# Substitutions in a nanobody modelled against a bacterial halide peroxidase

The target was a bacterial halide peroxidase, and the sequence used may represent a single domain of the enzyme.

Target sequence: MQELFIEVEENVKLYVRDSGGKEDVLVFIPGFTFTSEVFQHQVNYFSSNYRVIIIDPRSHGKSTTTVHGNDYVTHGMDLHMVLQSLGLTNVHLVGWSFGCLTVWEYVKQFGSDHLKSTTFIDMPPKSLSVNENDWVEGNLDDMAHVYHASLRDEKGQKEFIKSYSENVMIQRNLTNSELDWIIGQSLLTPPHVAASLFASGLFSDYRTEAQQLSTEIPTLFIIAKHWSDVAKPYLKQLASKADIEILGGHMMFWEYPERFNALLKEFLA

Starting nanobody (VHH) sequence: EVQLVESGGGVVQPGGSLRLSCVASRIPVFLTVMAWYRQTPGNQRDWLATIIIGGSTYYADSVKGRFTVSRDNAKNTVYLQMNSLRPEDTALYYCRDDYKDYWGQGTLVTVSS

Here is the predicted structure of the unmutated complex.
């Protein structure tokens, strides 16, 4: 894998891993506070037949940490600048969690003409509702509690990521080494940036883009088991032409890499 | 140490109501899947109700319309409100973190005339 730093704005460079050499391009975008490292199983599996590109988002990992632009409008523009800089016009986009918001925002700003397919790993297109039949992250009171308890300082962020990893992301027990790797990535994003991104994602609504994409190009949702009973009927109504697969927990591409990779390969075929 | 502690069980007349509580330690109830089960002697534990991340709730047909699961995030507590109780609701009631497979010790509910 080649390591690149792509300037998306004056003095703002995104760290990009690029396997190169292939015509079919597969672009992965990590979730809230995570980095390109989370997709190593996908790199290992897909690089033989695809050009695999993985991006550290603005203020994540090895990318420039900024005071401004810590919102998904800017992250969508950043994705566009990366694709333009690499000359890419026919790509498969794969977003995980809040990385899905970047993909939907890209589509909102730039359309789908340069996209061959989209895959959304475990993210509802609108985060808030009081309707029990909606597939959402929760209601405003629940999310205000998360913000107040977790995203005010580094200690709170560490405790949140640990708890979220153990209870939502991974079904099995994590080793101490695995947990340290997860937490270490997350803490590269400062707490005030994490708070800004949390708010930006929480108050977004990409239902129009999700519906539109499902009719324009091949679209796949891979959904964690624990909320699949609400997600599946919701998506059948909102994005009826999208493929839906159910697998594992929130980080199923890492925990069940063989099963995840087989599902994605079949969809891309 | 992860712990789930149920309370609120007791003896109640048919048609009565009880509210069970499950206080969780070291597991945020709003970041996991919490469920209620019950067990009668000589039988397996039966699923009753679930509250998932995001707050959606699901119920077994046997309790739908009579039982309500809810949570209080500030107290890290999950509740089971049981109304219109029947003698067949007599059981040991457990809360569970369905995602990580942690169980409480149970609280006994007896519905007798």
């Amino acid at each position: 894998m080649q390591e690149l730093f792509i300037e998306v704005e004056e003095n703002v460079k995104l760290y990009v891993r690029d396997s190169g050499g292939k015509e079919d391009v597969l672009v992965f975008i990590p979730g809230f506070t995570f980095t390109s490292e989370v997709f190593q199983h996908q790199v290992n599996y897909f690089s033989s037949n695809y050009r695999v590109i993985i991006i550290d988002p603005r203020s994540h990992g090895k990318s420039t940490t900024t005071v401004h632009g810590n919102d998904y409008v800017t992250h969508g523009m950043d994705l566009h600048m990366v694709l333009q800089s690499l000359g890419l016009t026919n790509v498969h986009l794969v977003g995980w969690s809040f990385g899905c918001l970047t993909v939907w925002e890209y589509v909102k700003q730039f359309g789908s003409d340069h996209l061959k397919s989209t895959t959304f790993i475990d993210m509802p297109p609108k985060s808030l509702s009081v309707n029990e039949n909606d597939w959402v992250e929760g209601n405003l009171d629940d999310m205000a509690h998360v913000y107040h308890a977790s995203l005010r300082d580094e200690k709170g962020q560490k405790e949140f990521i640990k708890s979220y990893s153990e209870n939502v992301m991974i079904q099995r027990n994590l080793t101490n080494s695995e947990l340290d790797w997860i937490i270490g990535q997350s803490l590269l994003t400062p707490p005030h940036v994490a708070a800004s991104l949390f708010a930006s994602g929480l108050f977004s609504d990409y239902r129009t883009e999700a519906q539109q994409l499902s009719t324009e190009i091949p679209t796949l949702f891979i959904i964690a088991k624990h909320w699949s009973d609400v997600a599946k009927p919701y998506l059948k109504q909102l994005a009826s032409k999208a493929d839906i697969e159910i697998l594992g927990g929130h980080m199923m591409f890492w925990e069940y890499p063989e099963r995840f990779n087989a599902l994605l390969k079949e969809f891309l075929a | 140490e992860v712990q789930l502690v149920e309370s609120g069980g007791g003896v109640v007349q048919p048609g009565g109501s009880l509210r069970l509580s499950c206080v969780a330690s070291r597991i945020p109830v709003f970041l996991t899947v919490m469920a209620w089960y019950r067990q009668t002697p000589g039988n397996q534990r039966d699923w009753l109700a679930t509250i998932i991340i995001g707050g959606s709730t699901y119920y077994a047909d046997s309790v739908k319309g009579r039982f309500t699961v809810s949570r209080d995030n500030a107290k890290n507590t999950v509740y089971l409100q049981m109304n219109s109780l029947r003698p067949e609701d007599t059981a040991l009631y457990y809360c569970r973190d369905d995602y990580k497979d942690y169980w409480g010790q149970g609280t006994l509910v007896t519905v007798s005339s």

The site on the target comprised the Ser129–Asn139 loop, helical residues Asp142 and Val146, a helix and loop spanning Phe160–Asn173, the His226–Val230 region and Gly249. Residues are numbered sequentially along each chain, not by an antibody convention. All structures and outcomes were computed, and none was measured. Each round altered the best design up to that point, called the reference, and was compared with it.

## CDR2 and the target loop

In round 1, the G55I variant was predicted to bind more avidly than the starting design, and it became the reference. The starting nanobody could not be placed reliably on the target, whereas the variant rested Ile55 against target Ser129, Val130, Asn131, Glu132, Val136, Gly138 and Asn139. A branched hydrophobic side chain probably gave this loop a surface to pack around, which glycine could not supply.

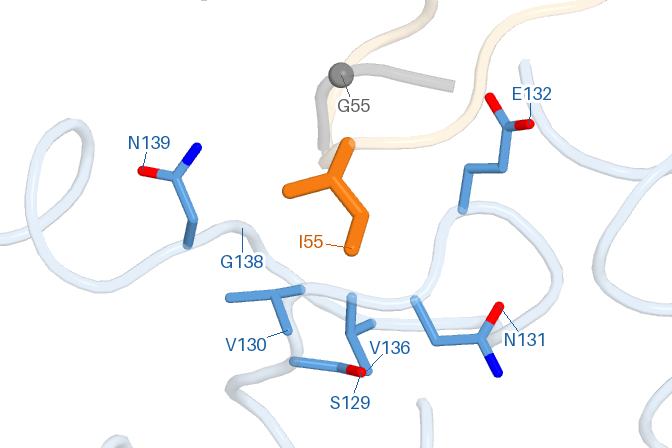
G55I beside target Ser129–Glu132, Val136, Gly138 and Asn139, with the old residue in gray, the new side chain in orange and target residues in blue. In every panel, a dashed line is a polar contact in that particular model; the text counts only contacts that most of the models share.

## CDR1 together with CDR2 and CDR3

For P28I/F30I/Y58F in round 2, the model expected binding to fall sharply. In the reference, Pro28 grazed target Ser163 and Asn167, Phe30 lay on target Val146, and Tyr58 met target Asp229 while hydrogen bonding to the backbone of target Val230. The variant had no dependable binding mode, and no single substitution could be blamed.

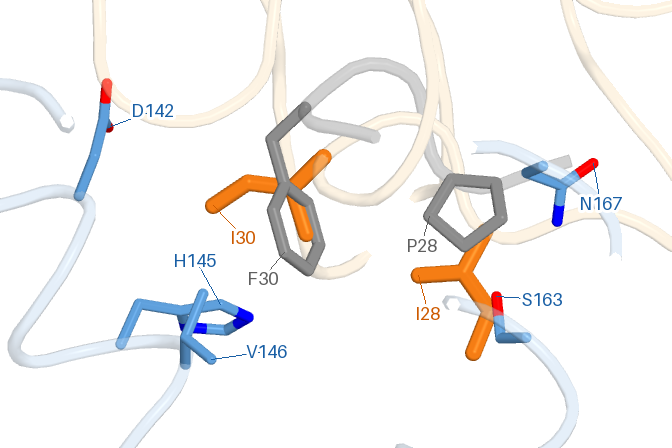
P28I and F30I with target Asp142, His145, Val146, Ser163 and Asn167.

The binder with F30S/K100Y, in round 3, was a far weaker predicted hit than the reference. Phe30 had covered target Val146, and Lys100 had hydrogen bonded to the target backbone at Glu166, Ile170 and Gln171. Tyrosine cannot easily engage several carbonyls as a lysine ammonium group can, but the variant's placement was too uncertain to confirm that explanation.

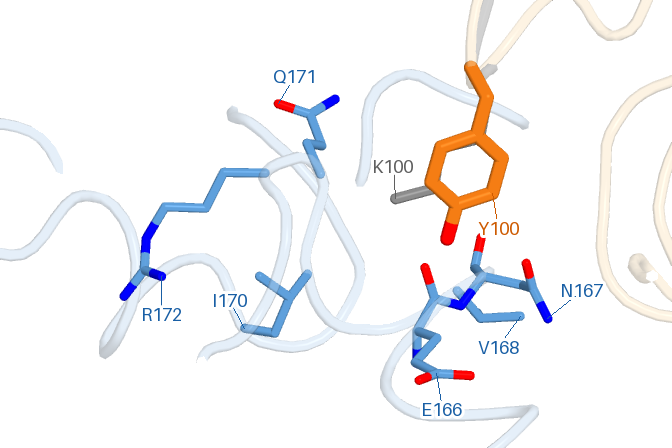
K100Y, with the variant laid onto the earlier design's pose, beside target Glu166–Val168 and Ile170–Arg172.

Once P28I/I53T was made in round 4, the binder was expected to grip the target more loosely than the reference. Pro28 had made only marginal contact, while Ile53 had packed against target Val168 and His226. The smaller, more polar threonine may have filled that space less well, although the variant gave no reliable complex and neither substitution was tested alone.

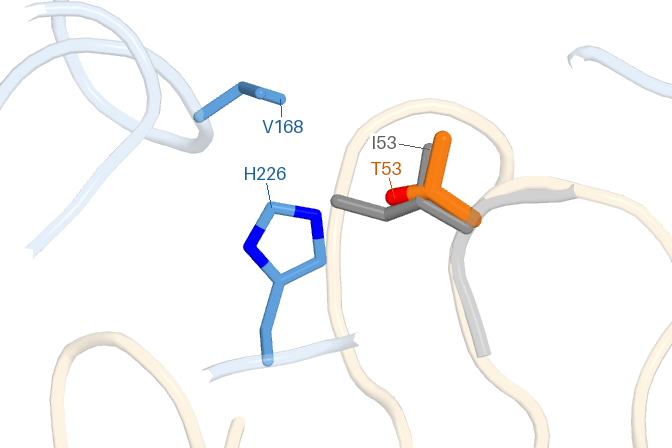
I53T with target Val168 and His226.

In round 5, the L31R/K100H variant was predicted to bind far less avidly than the reference. Leu31 had sat against target Ser163, Tyr164 and Val168, where a charge might be costly to bury, and histidine lacks the reach of Lys100 toward the target backbone. Either could explain why the variant found no convincing position. The reference still carried G55I alone.

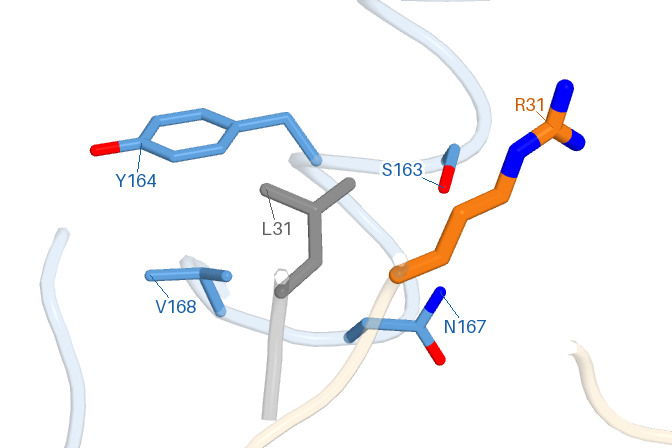
L31R with target Ser163, Tyr164, Asn167 and Val168.

## The surface around target Val168

For I53K/D97N/Y99F in round 6, the model expected binding to rise, and all three substitutions were carried forward. Lys53 kept the isoleucine's contact with target Val168, gave up His226, and added packing on Tyr164 and a salt bridge to Glu137. Lysine plausibly suited a nonpolar patch with an acid at its edge.

Phe99 lost the tyrosine's hydrogen bond to the backbone of target Val168, but retained packing on target Asn167, Val168, Gln171 and His226 and extended it to Met169, Ile170 and Gly249. Binder residue 97 made no persistent contact in either form. Elsewhere, binder Thr32 gained a hydrogen bond to the backbone of target Asn167, and binder Leu31 left target Val168. The contributions could not be separated.

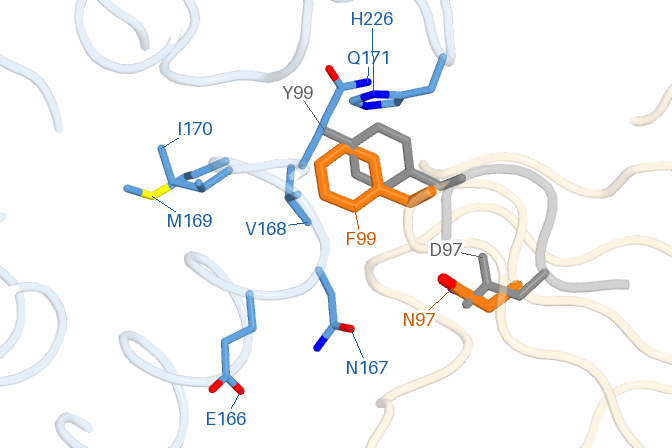
Y99F and D97N with target Glu166–Gln171 and His226.

The binder with L31V/T57K/F99M, in round 7, was a weaker predicted hit than the reference. Val31 touched target Val168 as well as Tyr164, Lys57 replaced a hydrogen bond to target Glu132 with a salt bridge, and binder Lys53 gained a hydrogen bond to target Tyr164. However, Met99 lost the phenylalanine's contacts with target Met169, Ile170, Gln171 and Gly249, and the hydrogen bond from binder Thr32 disappeared. Losing the ring's broad packing may have outweighed the gains.

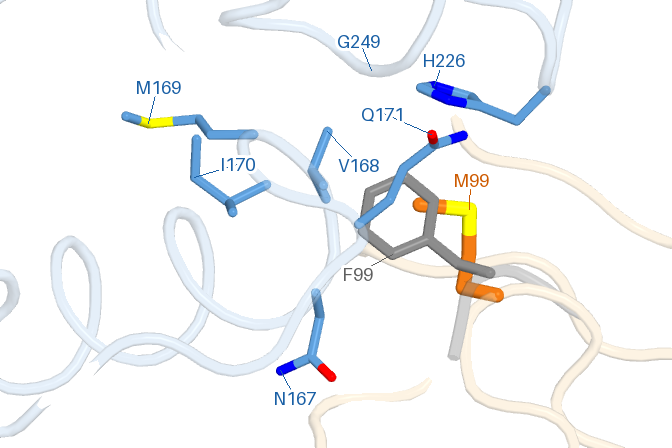
F99M with target Asn167–Gln171, His226 and Gly249.

With P28V made in round 8, the binder was expected to grip about as tightly as the reference, which was retained. Pro28 had rested on target Ser163, whereas valine only brushed target Ser163 and Asn167, and binder Lys53 lost contact with target Val168. Position 28 appeared peripheral.

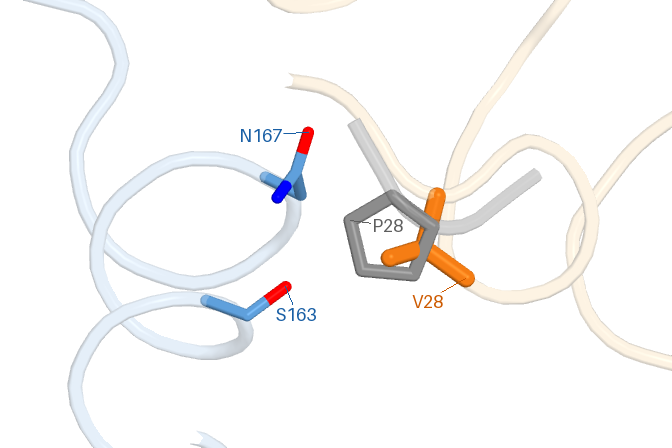
P28V with target Ser163 and Asn167.

## Target His226–Val230 and the Val146 helix

In round 9, the V33N/Y58L variant was predicted to bind more avidly than the reference and replaced it. Asn33 preserved the valine's packing on target His226 and added a hydrogen bond to its backbone, a role suited to a small amide. Leu58 stayed against target Asp229 but lacked the tyrosine's bond to the backbone of target Val230. Binder Lys53 also reached target His226. Closer engagement of that histidine was a plausible cause, though neither substitution was isolated.

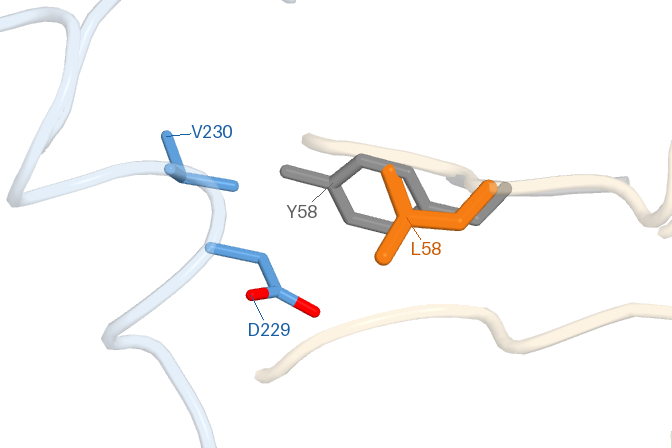
Y58L with target Asp229 and Val230.

For F30G in round 10, the model expected binding to hold, and the reference was kept. Glycine abandoned the packing on target Val146, and binder Arg71 lost its salt bridge to target Asp142, while binder Pro28 settled against target Asn167. The ring therefore seemed dispensable in this background.

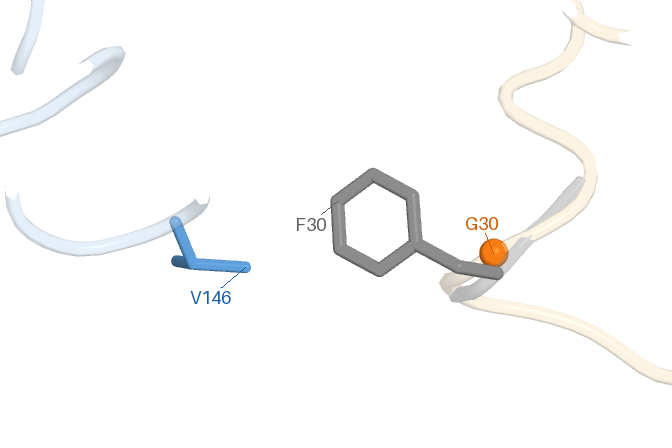
F30G with target Val146.

## The CDR loops across the site

The binder with F30L/K53I/I55G, in round 11, was a weaker predicted hit than the reference. Leu30 reached target Asp142 in addition to Val146. Ile53 lay against target Val168 and Trp227, without the lysine's salt bridge to Glu137 or packing on Tyr164 and His226. Gly55 released the target loop, and binder Thr57 lost its hydrogen bond to target Glu132. The two reversions were the likeliest cause, in line with rounds 1 and 6.

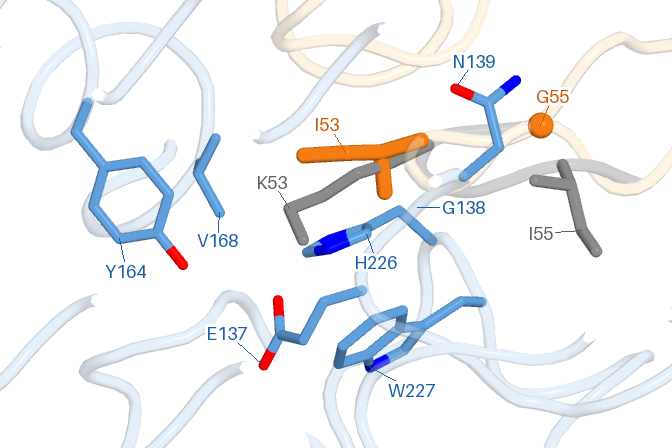
I55G and K53I with target Glu137–Asn139, Tyr164, Val168, His226 and Trp227.

After R26T in round 12, the binder was expected to grip about as tightly as the reference, and the substitution was not adopted. Both side chains merely skimmed target Asn167, suggesting that neither length nor charge mattered much here.

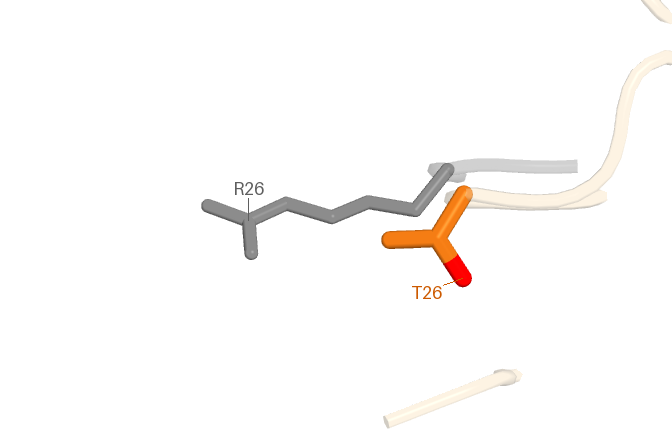
R26T, with no target residue near enough to be drawn.

In round 13, the S56R/T57H/L58R variant was predicted to bind less avidly than the reference. Arg56 remained on target Val230 but lost the serine's hydrogen bond to the backbone of target Glu132. His57 kept a hydrogen bond to that glutamate and added packing and a backbone hydrogen bond. Arg58 exchanged packing on target Asp229 for a salt bridge, while binder Lys53 lost target Val168. These mixed changes did not clearly explain the decline, although crowding by larger adjacent side chains was possible.

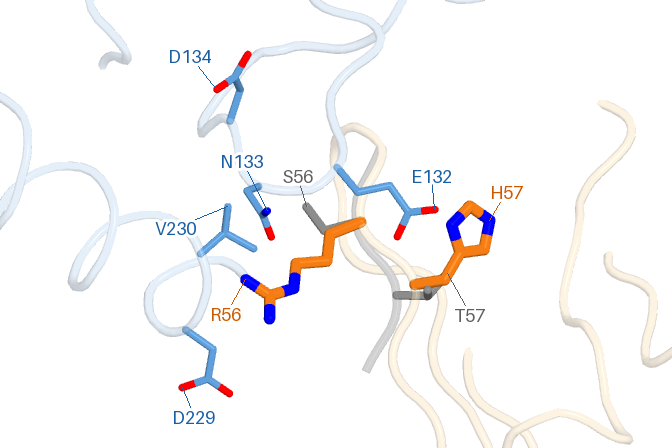
S56R and T57H with target Glu132–Asp134, Asp229 and Val230.

For L31R/F99T in round 14, the model expected binding to fall steeply. Leu31 had contacted target Tyr164, and Phe99 had spanned target Asn167–Gln171, His226 and Gly249. The variant could not be positioned with confidence, perhaps because charged and small polar side chains replaced hydrophobic ones. As in round 5, the effect of L31R alone remained unknown.

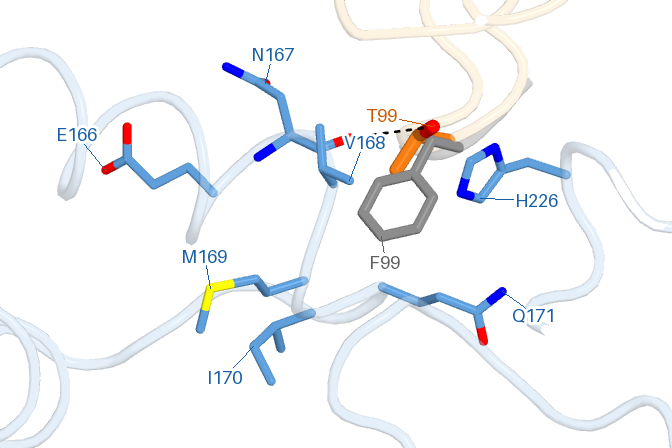
F99T with target Glu166–Gln171 and His226.

The binder with L58E, in round 15, was a predicted hit comparable to the reference, which stayed unchanged. Where leucine had packed on target Asp229, glutamate brought a like charge close. The lack of an evident penalty suggested a tolerant, perhaps solvent-exposed position.

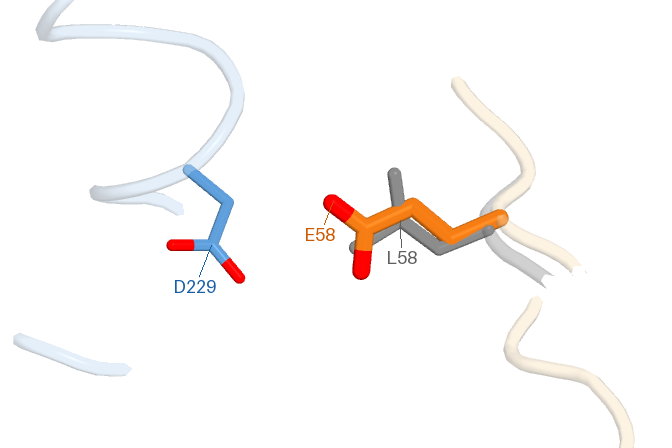
L58E with target Asp229.

## The whole interface

The best design came from round 9 and carried V33N/I53K/G55I/Y58L/D97N/Y99F. It was predicted to bind far better than the starting nanobody, with moderate confidence in its modelled interface.

Final sequence: EVQLVESGGGVVQPGGSLRLSCVASRIPVFLTNMAWYRQTPGNQRDWLATIIKGISTLYADSVKGRFTVSRDNAKNTVYLQMNSLRPEDTALYYCRNDFKDYWGQGTLVTVSS

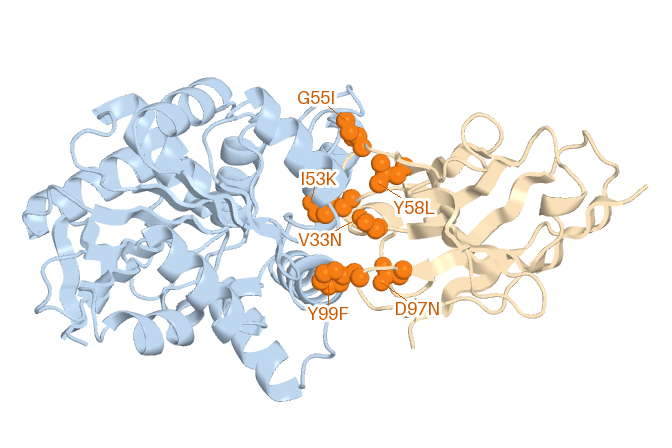
The final complex, with the target in pale blue, the binder in pale orange and side chains that differ from the start as orange spheres.

The predictions favored a branched hydrophobic residue at binder position 55, against the target's Ser129–Asn139 loop, and this was the only gain traced to a single substitution. Combined substitutions supported a lysine at 53 reaching target Glu137, a phenylalanine at 99 across target Asn167–Gln171, and a small hydrogen-bonding residue at 33 beside target His226.

The favored designs also kept nonpolar Leu31 on target Tyr164, the long, basic Lys100 along the target backbone near Glu166 and Gln171, and the small, polar Ser56 and Thr57 beside target Glu132. Binder Ile27, Thr32, Ile52, Arg71 and Asn73 made further contacts but were never varied. Positions 26, 28, 30 and 58 each tolerated the one substitution tried there alone.

The predictions disfavored combinations that removed the ring at 99, put arginine at 31, replaced Lys100, reverted 53 and 55, or placed bulky residues throughout 56–58. New salt bridges to target Glu132 or Asp229 did not rescue the variants that carried them, so preserving close packing and backbone hydrogen bonds appeared more useful than pairing every target acid with a positive charge.